User: The site I want to bind on the DUF2625 domain-containing protein from Alphaproteobacteria sets a mixed problem. Greasy residues (Leu141, Val143, Trp151, Leu160, Pro163) sit beside acids (Asp134, Asp135, Asp147), so a binder must bury oily surface and still satisfy charge. Here are the sequences I have.

Target: MRTLDELLERDEPALPLLCEWIDEPAGNGGILFLPAEAVAGDTLVRLQVTTRSMLGTLAYETGGISIADGLVRLLGSGAERSIIQTAKIAGCPMDGSYPDIIIVGDDVFGGLFALNGGRFGTERQGQVFHLAADDTVWVPLGVGHSDFIHWCLTGDLSALYAPFTYLDVFAMRPLPAFEGTLSFYPFLWTKEGKDRQPSVQVISADESLKLRLELCGFAVS
Starting binder, 64 residues: DPLAGVVIDFEGYDVTIRAETEEGRETAERLRRLYESGEITFRQAQAIDIQAFIARKRAEAAAQ

Predicted starting complex, target first:
């Protein structure tokens, strides 16, 4: 098991590339939050990844990233939201066991992005899976974590979120803060939630995560 | 307009897949046909489009 110092890449860290993607003029834009130092170090050691990787860079160098004015959020090591905290919620506290799922991001509507460590089977281990806010079925994106981050920051998000444009809140600005998620009644994956404007409120992003995982039949805490 | 994008009717909503290049337009047209034939779901089409984006970015980097 490597120490924190052994996990810090000094020759070819990924942070410059992450910043290049954030700064892409034709990209989606990103706000990088500062990490909570104790959380960042603990997360890197628990994951046993280096800062040569994008996952290690998100975990150590960021408190998360807000993309496209808050539409998509990537997790890091923030004081209020973190990879460790979401791992606890998902029943994978990373206290000696390799996690079979890592929540790597979400969107403001309650959709989730998860890195498959085994929860979705071994065939697509290491790929990102997506649970859309209007669906109950996880779909493999067919890309790894670094490619997923690249697409979030520089790709075309509009097609992914076009199904939500009927919602009055889609045009709302500002969108909820990084720690908040829109919650709908009726739920967006139901016929009733798609047929007309559901009622909406802001709940904590951690509460939204817990709800979505419970509805998928995952053990949560 | 050959770069105007490809429109897919998803559950009564028009969804435009942006076509920033001729290669991108051809990919989006193929995805539309696969979706309309029922061969893939809309969410599967989006995943394939993401994979194509990444392939294009790698090709661009290699051509520098």
């Amino acid at each position: 098991m490597r120490t924190l110092d052994e996990l810090l890449e000094r020759d070819e860290p990924a942070l410059p590339l992450l910043c290049e993607w954030i700064d892409e003029p034709a990209g989606n834009g990103g706000i990088l939050f500062l990490p909570a130092e104790a959380v960042a170090g603990d997360t890197l050691v628990r994951l046993q990844v280096t800062t040569r990787s994008m996952l290690g860079t998100l975990a150590y160098e960021t408190g998360g990233i807000s993309i496209a004015d808050g539409l998509v959020r990537l997790l890091g090591s923030g004081a209020e939201r973190s990879i460790i905290q979401t791992a606890k919620i998902a029943g994978c506290p990373m206290d000696g066991s390799y996690p079979d799922i890592i929540i790597v991001g979400d969107d403001v509507f309650g959709g989730l992005f998860a890195l498959n460590g085994g929860r979705f089977g071994t065939e697509r281990q290491g790929q990102v899976f997506h649970l859309a806010a209007d669906d109950t079925v996880w779909v493999p994106l067919g890309v790894g974590h670094s490619d997923f981050i690249h697409w979030c920051l520089t790709g075309d998000l509009s097609a992914l979120y076009a199904p939500f444009t009927y919602l009055d809140v889609f045009a709302m600005r500002p969108l909820p803060a990084f720690e908040g998620t829109l919650s709908f009644y009726p739920f967006l994956w139901t016929k009733e939630g798609k047929d007309r404007q559901p009622s909406v409120q802001v709940i904590s992003a951690d509460e939204s995560l817990k709800l979505r995982l419970e509805l998928c039949g995952f053990a949560v805490s | 307009d050959p770069l105007a994008g490809v429109v897919i009717d998803f559950e009564g909503y028009d969804v435009t897949i942006r076509a920033e290049t001729e290669e991108g337009r051809e990919t989006a047209e193929r995805l539309r046909r696969l979706y309309e034939s029922g061969e893939i779901t809309f969410r599967q089409a989006q995943a394939i489009d993401i994979q194509a984006f990444i392939a294009r970015k790698r090709a661009e980097a290699a051509a520098q």

How does the starting binder meet that site?

Advisor: Mostly through its second helix. The binder's Ile50 and Phe53 cover the target's Trp151, Arg43 and Arg58 pair with Asp134 and Asp147, and Gln46 and Gln51 hydrogen-bond to the target's backbone. Strand 1 and the loop after it add Phe10 and Tyr13. All these structures, and every change in binding we discuss, come from computation; nobody has measured them.

User: Start with Phe10 on strand 1, which packs on the target's Pro163. Relative to the best design so far, would tyrosine in place of Phe10 be expected to raise or lower binding?

Advisor: Neither; predicted binding stays about the same, so the starting design remains the best. Tyr10 still packs on Pro163, probably because the aromatic ring is kept and the added hydroxyl finds no new partner.

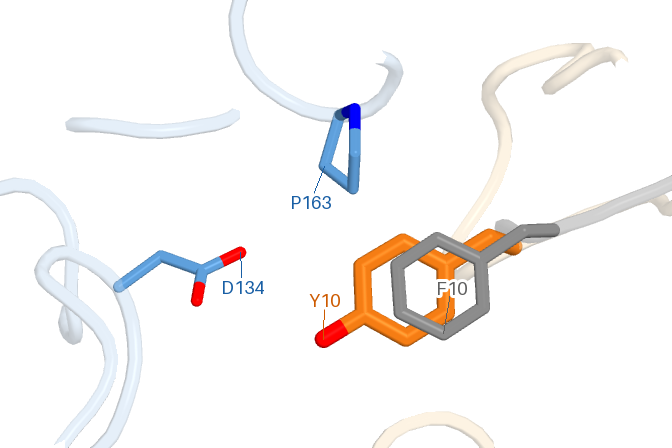
Tyrosine (orange) in place of Phe10 (gray), with the target's Asp134 and Pro163 in blue. The close-ups each come from a single predicted structure, whose polar contacts are dashed; the text goes by what most predictions agree on, which may be fewer bonds.

User: Next, a double mutation: alanine in place of Tyr13 and glycine in place of Gln46. Tyr13, in the loop, packs on the target's Tyr166. Gln46, on helix 2, hydrogen-bonds to the backbone of Ala159 and packs on Leu160. Which way would binding move?

Advisor: Downward, most likely, so the starting design stays in front. Neither new residue keeps a steady target contact. The modelled pose shifts, and Phe10 and Val15 lose their packing while Leu3, Gly38 and Thr41 pick up contacts elsewhere. The likely reason is that two side chains that held the target were cut back together; the variant can't say which matters more.

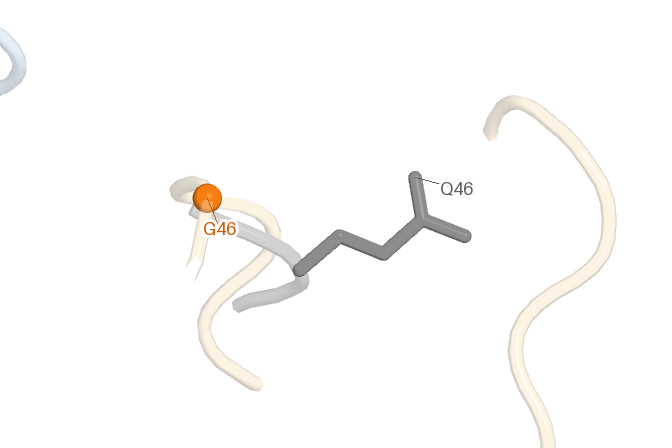
Glycine in place of Gln46, with the old binder laid onto the new pose and no target residue close enough to be drawn.

User: Now four mutations on the starting design: valine in place of Ile17, glutamate in place of Ile50, leucine in place of Phe53 and glutamate in place of Lys57. Ile17 has no steady contact. Ile50 packs on Leu141, Val143 and Trp151, Phe53 on Trp151, Thr154 and Gly155, and Lys57 on His150. Does the set improve, impair or maintain binding?

Advisor: It likely impairs binding, and by a large margin. The model no longer places this variant on the target with any confidence, so its contacts can't be read. A plausible cause is negative charge brought to a greasy, partly acidic surface, though the four mutations can't be separated. The starting design is still the one to build on.

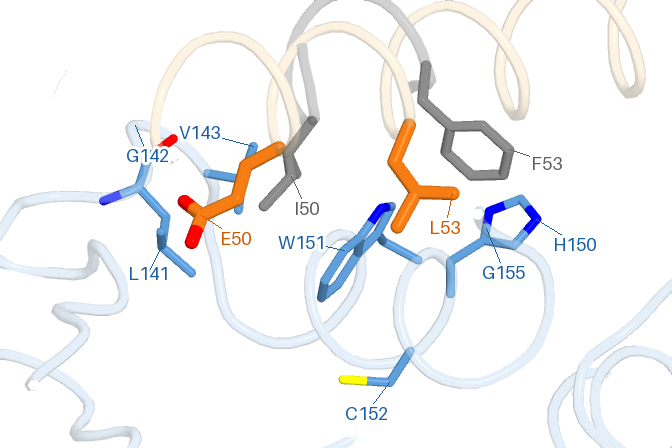
Leucine in place of Phe53 and glutamate in place of Ile50, laid onto the earlier design's pose, near the target's Leu141, Val143, His150 and Trp151.

User: Then arginine in place of Ala47, which packs on Leu141, together with phenylalanine in place of Ile50, which packs on Leu141, Val143 and Trp151. Would this pair be considered an affinity-maturing change?

Advisor: Yes, it is predicted to mature affinity, and this variant becomes the best design so far. Arg47 reaches Pro140, Leu141 and Gly142, despite sitting near the target's like-charged Arg124. Phe50 packs on Leu141, Trp151 and Leu160. The pose shifts too, and Tyr13 now hydrogen-bonds to Asp134 and packs on Pro163, while Phe10 moves onto Ala159. Larger side chains covering more surface may explain the gain, but the pair shares the credit.

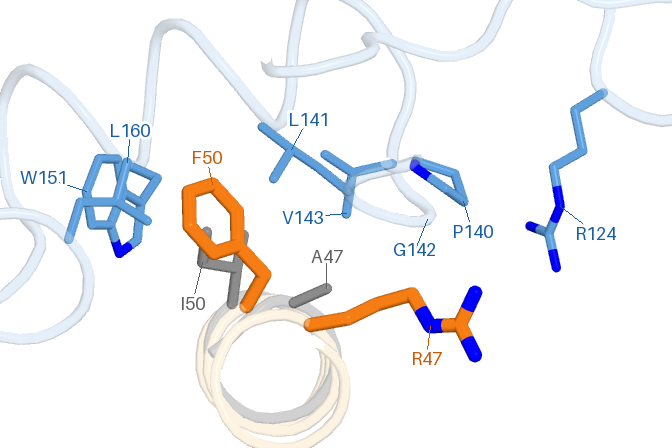
Phenylalanine in place of Ile50 and arginine in place of Ala47, near the target's Arg124, Leu141, Trp151 and Leu160.

User: On that new best, take tyrosine in place of Gln51, which only grazes Gly142, and arginine in place of Lys57, which packs on His150. Might this variant bind the target more poorly?

Advisor: Yes, much poorer binding is expected, and the best design is unchanged. Tyr51 does pack on Gly142, but Arg57 makes only light contact with His150 and Thr154. The pose shifts, Arg47 loses Gly142 and Phe50 loses Leu160. Perhaps the bulkier Tyr51 disturbs its neighbours; the data don't isolate it.

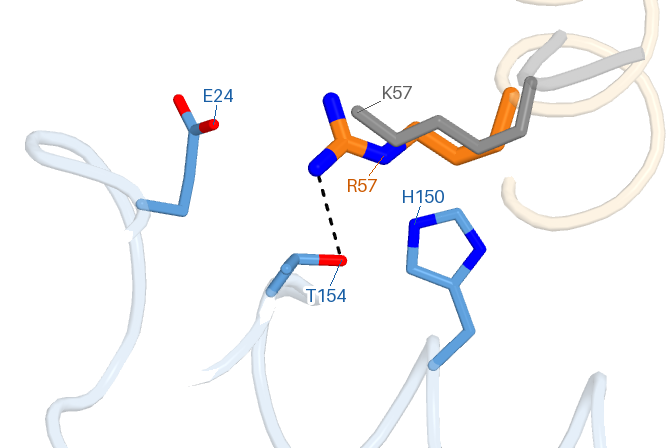
Arginine in place of Lys57, near the target's Glu24, His150 and Thr154.

User: What about tyrosine in place of Phe10, which now packs on Ala159, combined with aspartate in place of Tyr13, which hydrogen-bonds to Asp134 and packs on Pro163? How would you describe the impact?

Advisor: Negative, most likely, and strongly so; the best design stands. The model finds no dependable placement for this variant. Asp13 would bring a negative charge towards the target's Asp134, which may be the trouble, but the two mutations came together.

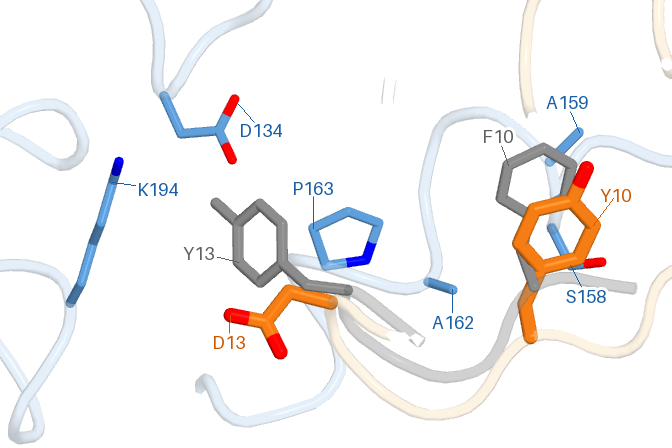
Tyrosine in place of Phe10 and aspartate in place of Tyr13, near the target's Asp134, Ala159, Pro163 and Lys194.

User: A single mutation now: proline in place of Asp49, on helix 2, which lightly touches Trp151 and Ala159. Would it raise or lower binding?

Advisor: Lower it, most likely, and by a lot, so nothing is carried forward. Again the predicted complex is too uncertain to read. Proline inside a helix usually disrupts it, and this helix carries most of the interface.

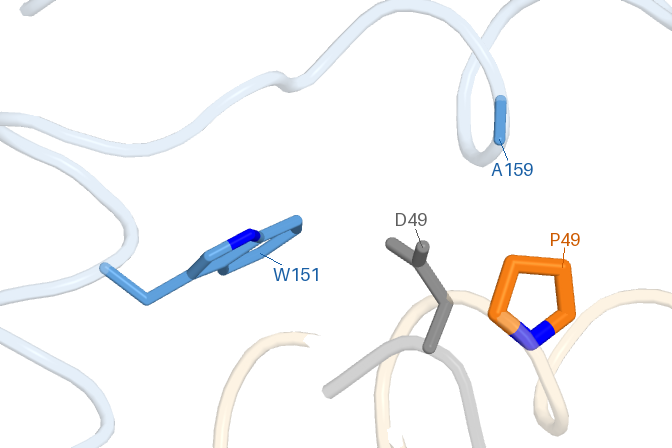
Proline in place of Asp49, near the target's Trp151 and Ala159.

User: If the best design so far acquired histidine in place of Phe10, which packs on Ala159, and histidine in place of Glu11, which brushes Ala162, which direction would binding move?

Advisor: Downward, most likely, and far. His10 touches Ser158 and Ala159, and His11 still brushes Ala162. Tyr13 and Gln51 even gain contacts, but Arg43 loses Asp135, Arg47 loses Gly142 and Phe50 loses Leu160. Those losses fit the direction, though they don't fully explain the size of the drop. The best design is kept.

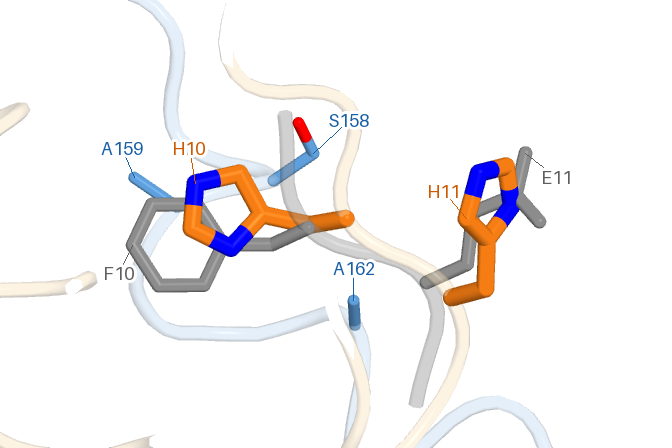
Histidine in place of both Phe10 and Glu11, near the target's Ser158, Ala159 and Ala162.

User: Next, four together: isoleucine in place of Gly12, glutamate in place of Tyr13, tryptophan in place of Gln46 and phenylalanine in place of Arg47. Gly12 grazes Ala162 and Pro163, and Tyr13 holds Asp134 and Pro163. Gln46 bonds to the backbone of Ala159 and packs on Leu160, while Arg47 covers Pro140, Leu141 and Gly142. Improve, impair or maintain?

Advisor: Likely impairs, severely, leaving the best design as it was. No reliable pose emerges. The set removes polar groups that were bonded to the target and adds bulk, which is a reasonable suspicion but not a way to rank the four.

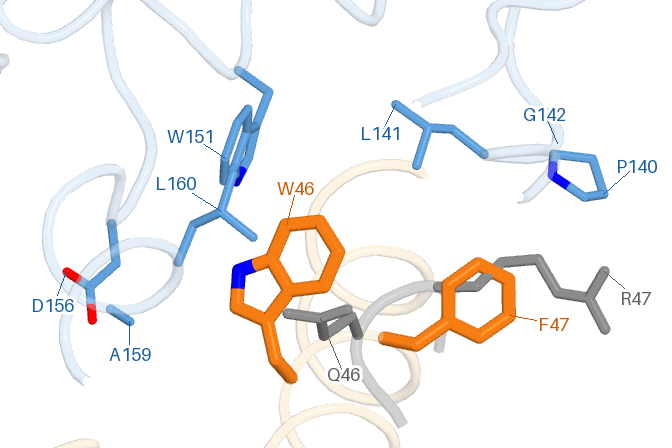
Tryptophan in place of Gln46 and phenylalanine in place of Arg47, near the target's Leu141, Trp151, Ala159 and Leu160.

User: Would histidine in place of Phe50 alone be affinity-maturing? Phe50 packs on Leu141, Trp151 and Leu160.

Advisor: No, it is predicted to erode affinity badly, so Phe50 stays. The model loses confidence in the pose altogether. Only one residue changed, so the effect belongs to it: a more polar ring probably suits this greasy pocket poorly.

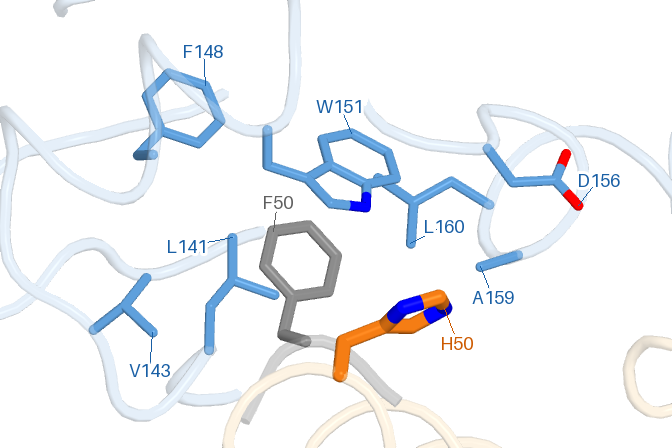
Histidine in place of Phe50, laid onto the earlier design's pose, near the target's Leu141, Val143, Trp151 and Leu160.

User: Now a residue away from the target: alanine in place of Gly24, on helix 1, with no steady contact. Might this variant bind more poorly?

Advisor: No; it is expected to bind better, and it becomes the best design so far. Ala24 makes no steady contact either, so the interface doesn't explain the gain. Alanine favours helix more than glycine does, so a steadier binder is a fair guess.

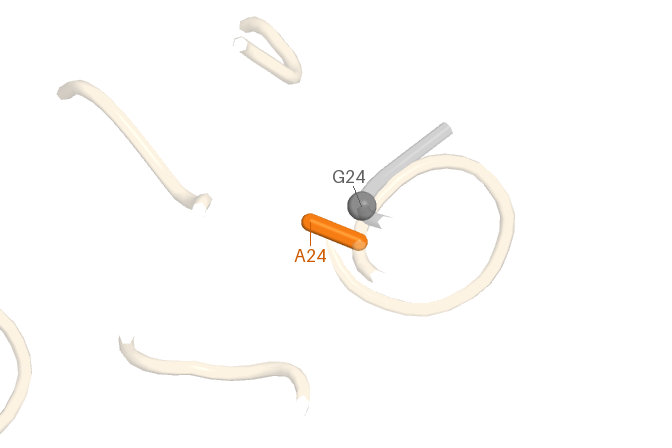
Alanine in place of Gly24, with no target residue close enough to be drawn.

User: On top of that, four mutations: leucine in place of Thr27, alanine in place of Arg47, asparagine in place of Asp49 and isoleucine in place of Phe50. Thr27 has no steady contact, and Asp49 grazes Trp151 and Ala159. Arg47 lies over Pro140, Leu141 and Gly142, near Arg124, and Phe50 packs on Leu141, Val143, Trp151 and Leu160. What is the impact?

Advisor: Positive, most likely, and all four are carried forward in the new best design. Positions 47 and 50 are back to their starting residues. Ala47 packs on Leu141, Ile50 on Leu141, Val143 and Trp151, and Asn49 grazes Ala159. Gln51 now bonds to the backbone of Leu141, and Phe53 gains Thr154. The contacts don't show which mutation is responsible, since the 47 and 50 pair was also predicted to help when it changed the other way.

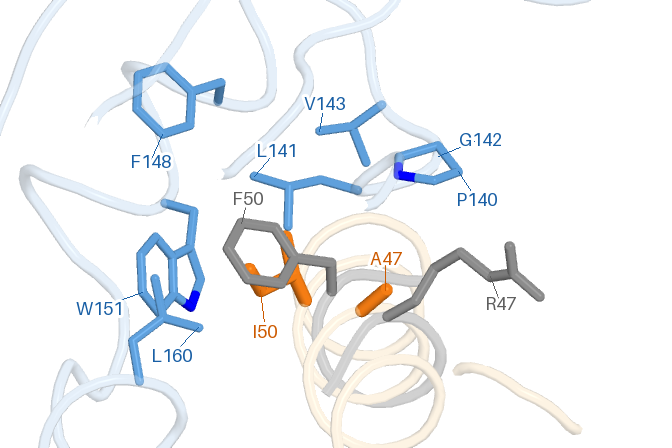
Isoleucine in place of Phe50 and alanine in place of Arg47, near the target's Leu141, Val143, Trp151 and Leu160.

User: Then aspartate in place of Tyr13, leucine in place of Ile40, histidine in place of Asn49 and tyrosine in place of Phe53. Tyr13 holds Asp134, Pro163 and Lys194, Ile40 has no steady contact, Asn49 grazes Ala159, and Phe53 packs on His150, Trp151, Thr154 and Gly155. Raise or lower?

Advisor: Neither; predicted binding is about the same, so the best design doesn't change. Asp13 barely touches Pro163, but His49 packs on Trp151 and Ala159, and Tyr53 hydrogen-bonds to Thr154 while keeping most of its packing. Gains and losses may be cancelling out.

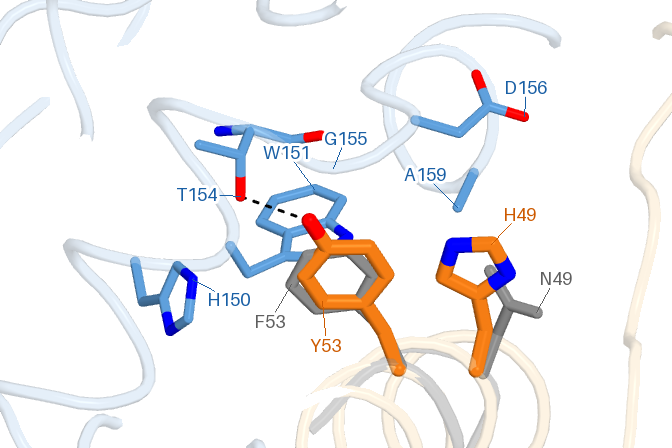
Tyrosine in place of Phe53 and histidine in place of Asn49, near the target's His150, Trp151, Thr154 and Ala159.

User: Suppose the best design so far takes aspartate in place of Gln46, which bonds to the backbone of Ala159 and packs on Leu160, and valine in place of Ala47, which packs on Leu141. Which way does binding go?

Advisor: Downward, most likely, and steeply; the best design holds. Asp46 keeps Leu160 but loses the backbone hydrogen bond, and Val47 still packs on Leu141. Arg43 also loses Asp135 and Val139, and Ile50 loses Val143. The lost hydrogen bond probably contributes, but the pair can't be split.

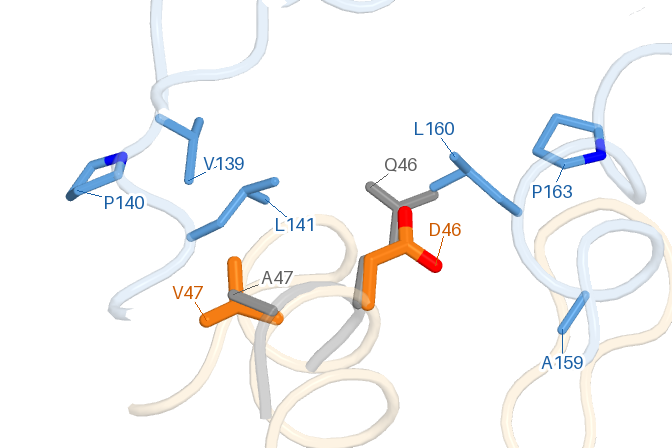
Aspartate in place of Gln46 and valine in place of Ala47, near the target's Val139, Leu141, Ala159 and Leu160.

User: And leucine in place of Ile54, which packs on Asp147?

Advisor: It likely maintains binding, so there is no reason to replace the best design. Leu54 reaches Val143, Asp147 and His150, while Ile50 loses Val143 and Phe53 loses His150. Swapping one greasy side chain for another of equal size plausibly changes little.

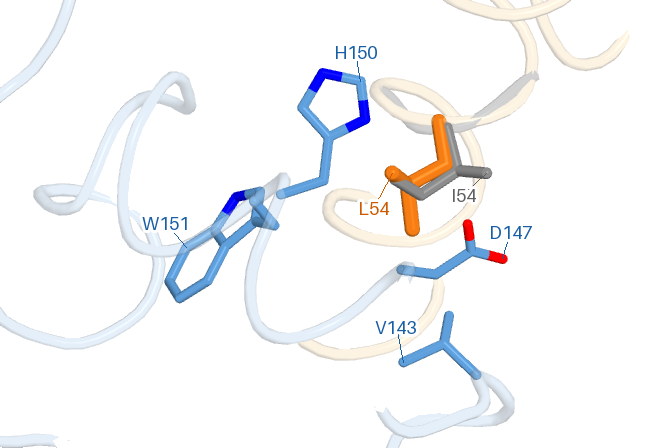
Leucine in place of Ile54, near the target's Val143, Asp147, His150 and Trp151.

User: Finally, tyrosine in place of Phe10, arginine in place of Glu11, lysine in place of Tyr13 and methionine in place of Gln51. Phe10 packs on Ala159, Glu11 grazes Ala162, Tyr13 holds Asp134, Pro163 and Lys194, and Gln51 bonds to the backbone of Leu141 and packs on Gly142. Does this mature affinity?

Advisor: No, it is predicted to erode affinity. Tyr10 still packs on Ala159 and Met51 on Gly142, but Arg11 and Lys13 hold nothing steadily. The hydrogen bonds from Tyr13 and Gln51 are gone, as is Arg43's salt bridge with Asp135. Lost polar contacts are the likely cause, shared among the four mutations.

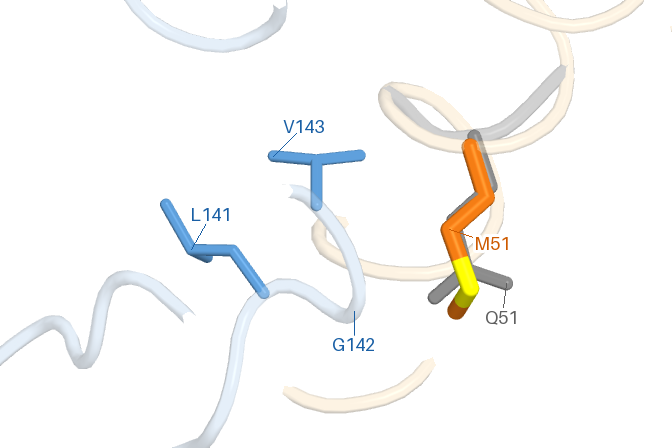
Methionine in place of Gln51, near the target's Leu141, Gly142 and Val143.

User: So which design ends up best?

Advisor: The one carrying alanine at 24, leucine at 27 and asparagine at 49, with everything else as in the starting binder. It is predicted to bind far better than the start.

Best design: DPLAGVVIDFEGYDVTIRAETEEARELAERLRRLYESGEITFRQAQAINIQAFIARKRAEAAAQ

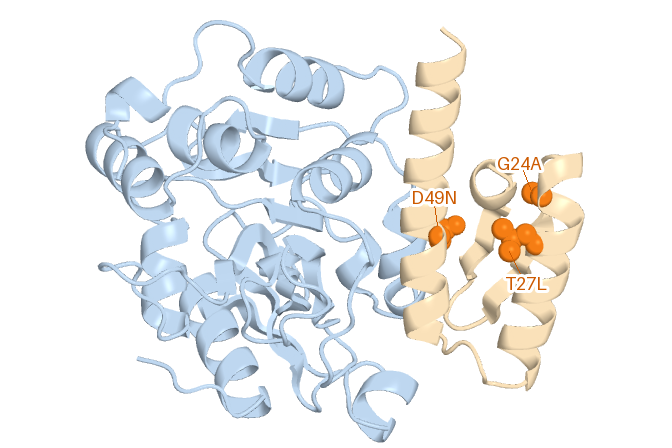
The whole complex, target pale blue and binder pale orange, with the side chains that differ from the start as orange spheres.

User: What does this target want from a binder, then?

Advisor: The predictions favor a helix that is greasy in the middle and polar at chosen points. Position 50 needs a greasy side chain, isoleucine or phenylalanine, against Leu141 and Trp151; histidine there fails on its own. Position 53 favors an aromatic ring, with tyrosine apparently tolerated, and 54 takes isoleucine or leucine. Gln46 and Gln51 look worth keeping for their hydrogen bonds to the target's backbone, since every variant that replaced either one fell, though always alongside other mutations. Position 47 accepts alanine or arginine. Position 49 accepts aspartate or asparagine, but not proline.

Phenylalanine or tyrosine suits position 10. Tyr13 is the safer choice beside Asp134, although one mixed variant held steady with aspartate there. Arg43 and Arg58 answer the target's acids and were never varied, so their value is inferred from their contacts alone. Avoid helix breakers and polar or charged groups in the greasy centre, and don't neglect the binder's own helix 1, where alanine for glycine was predicted to help without touching the target.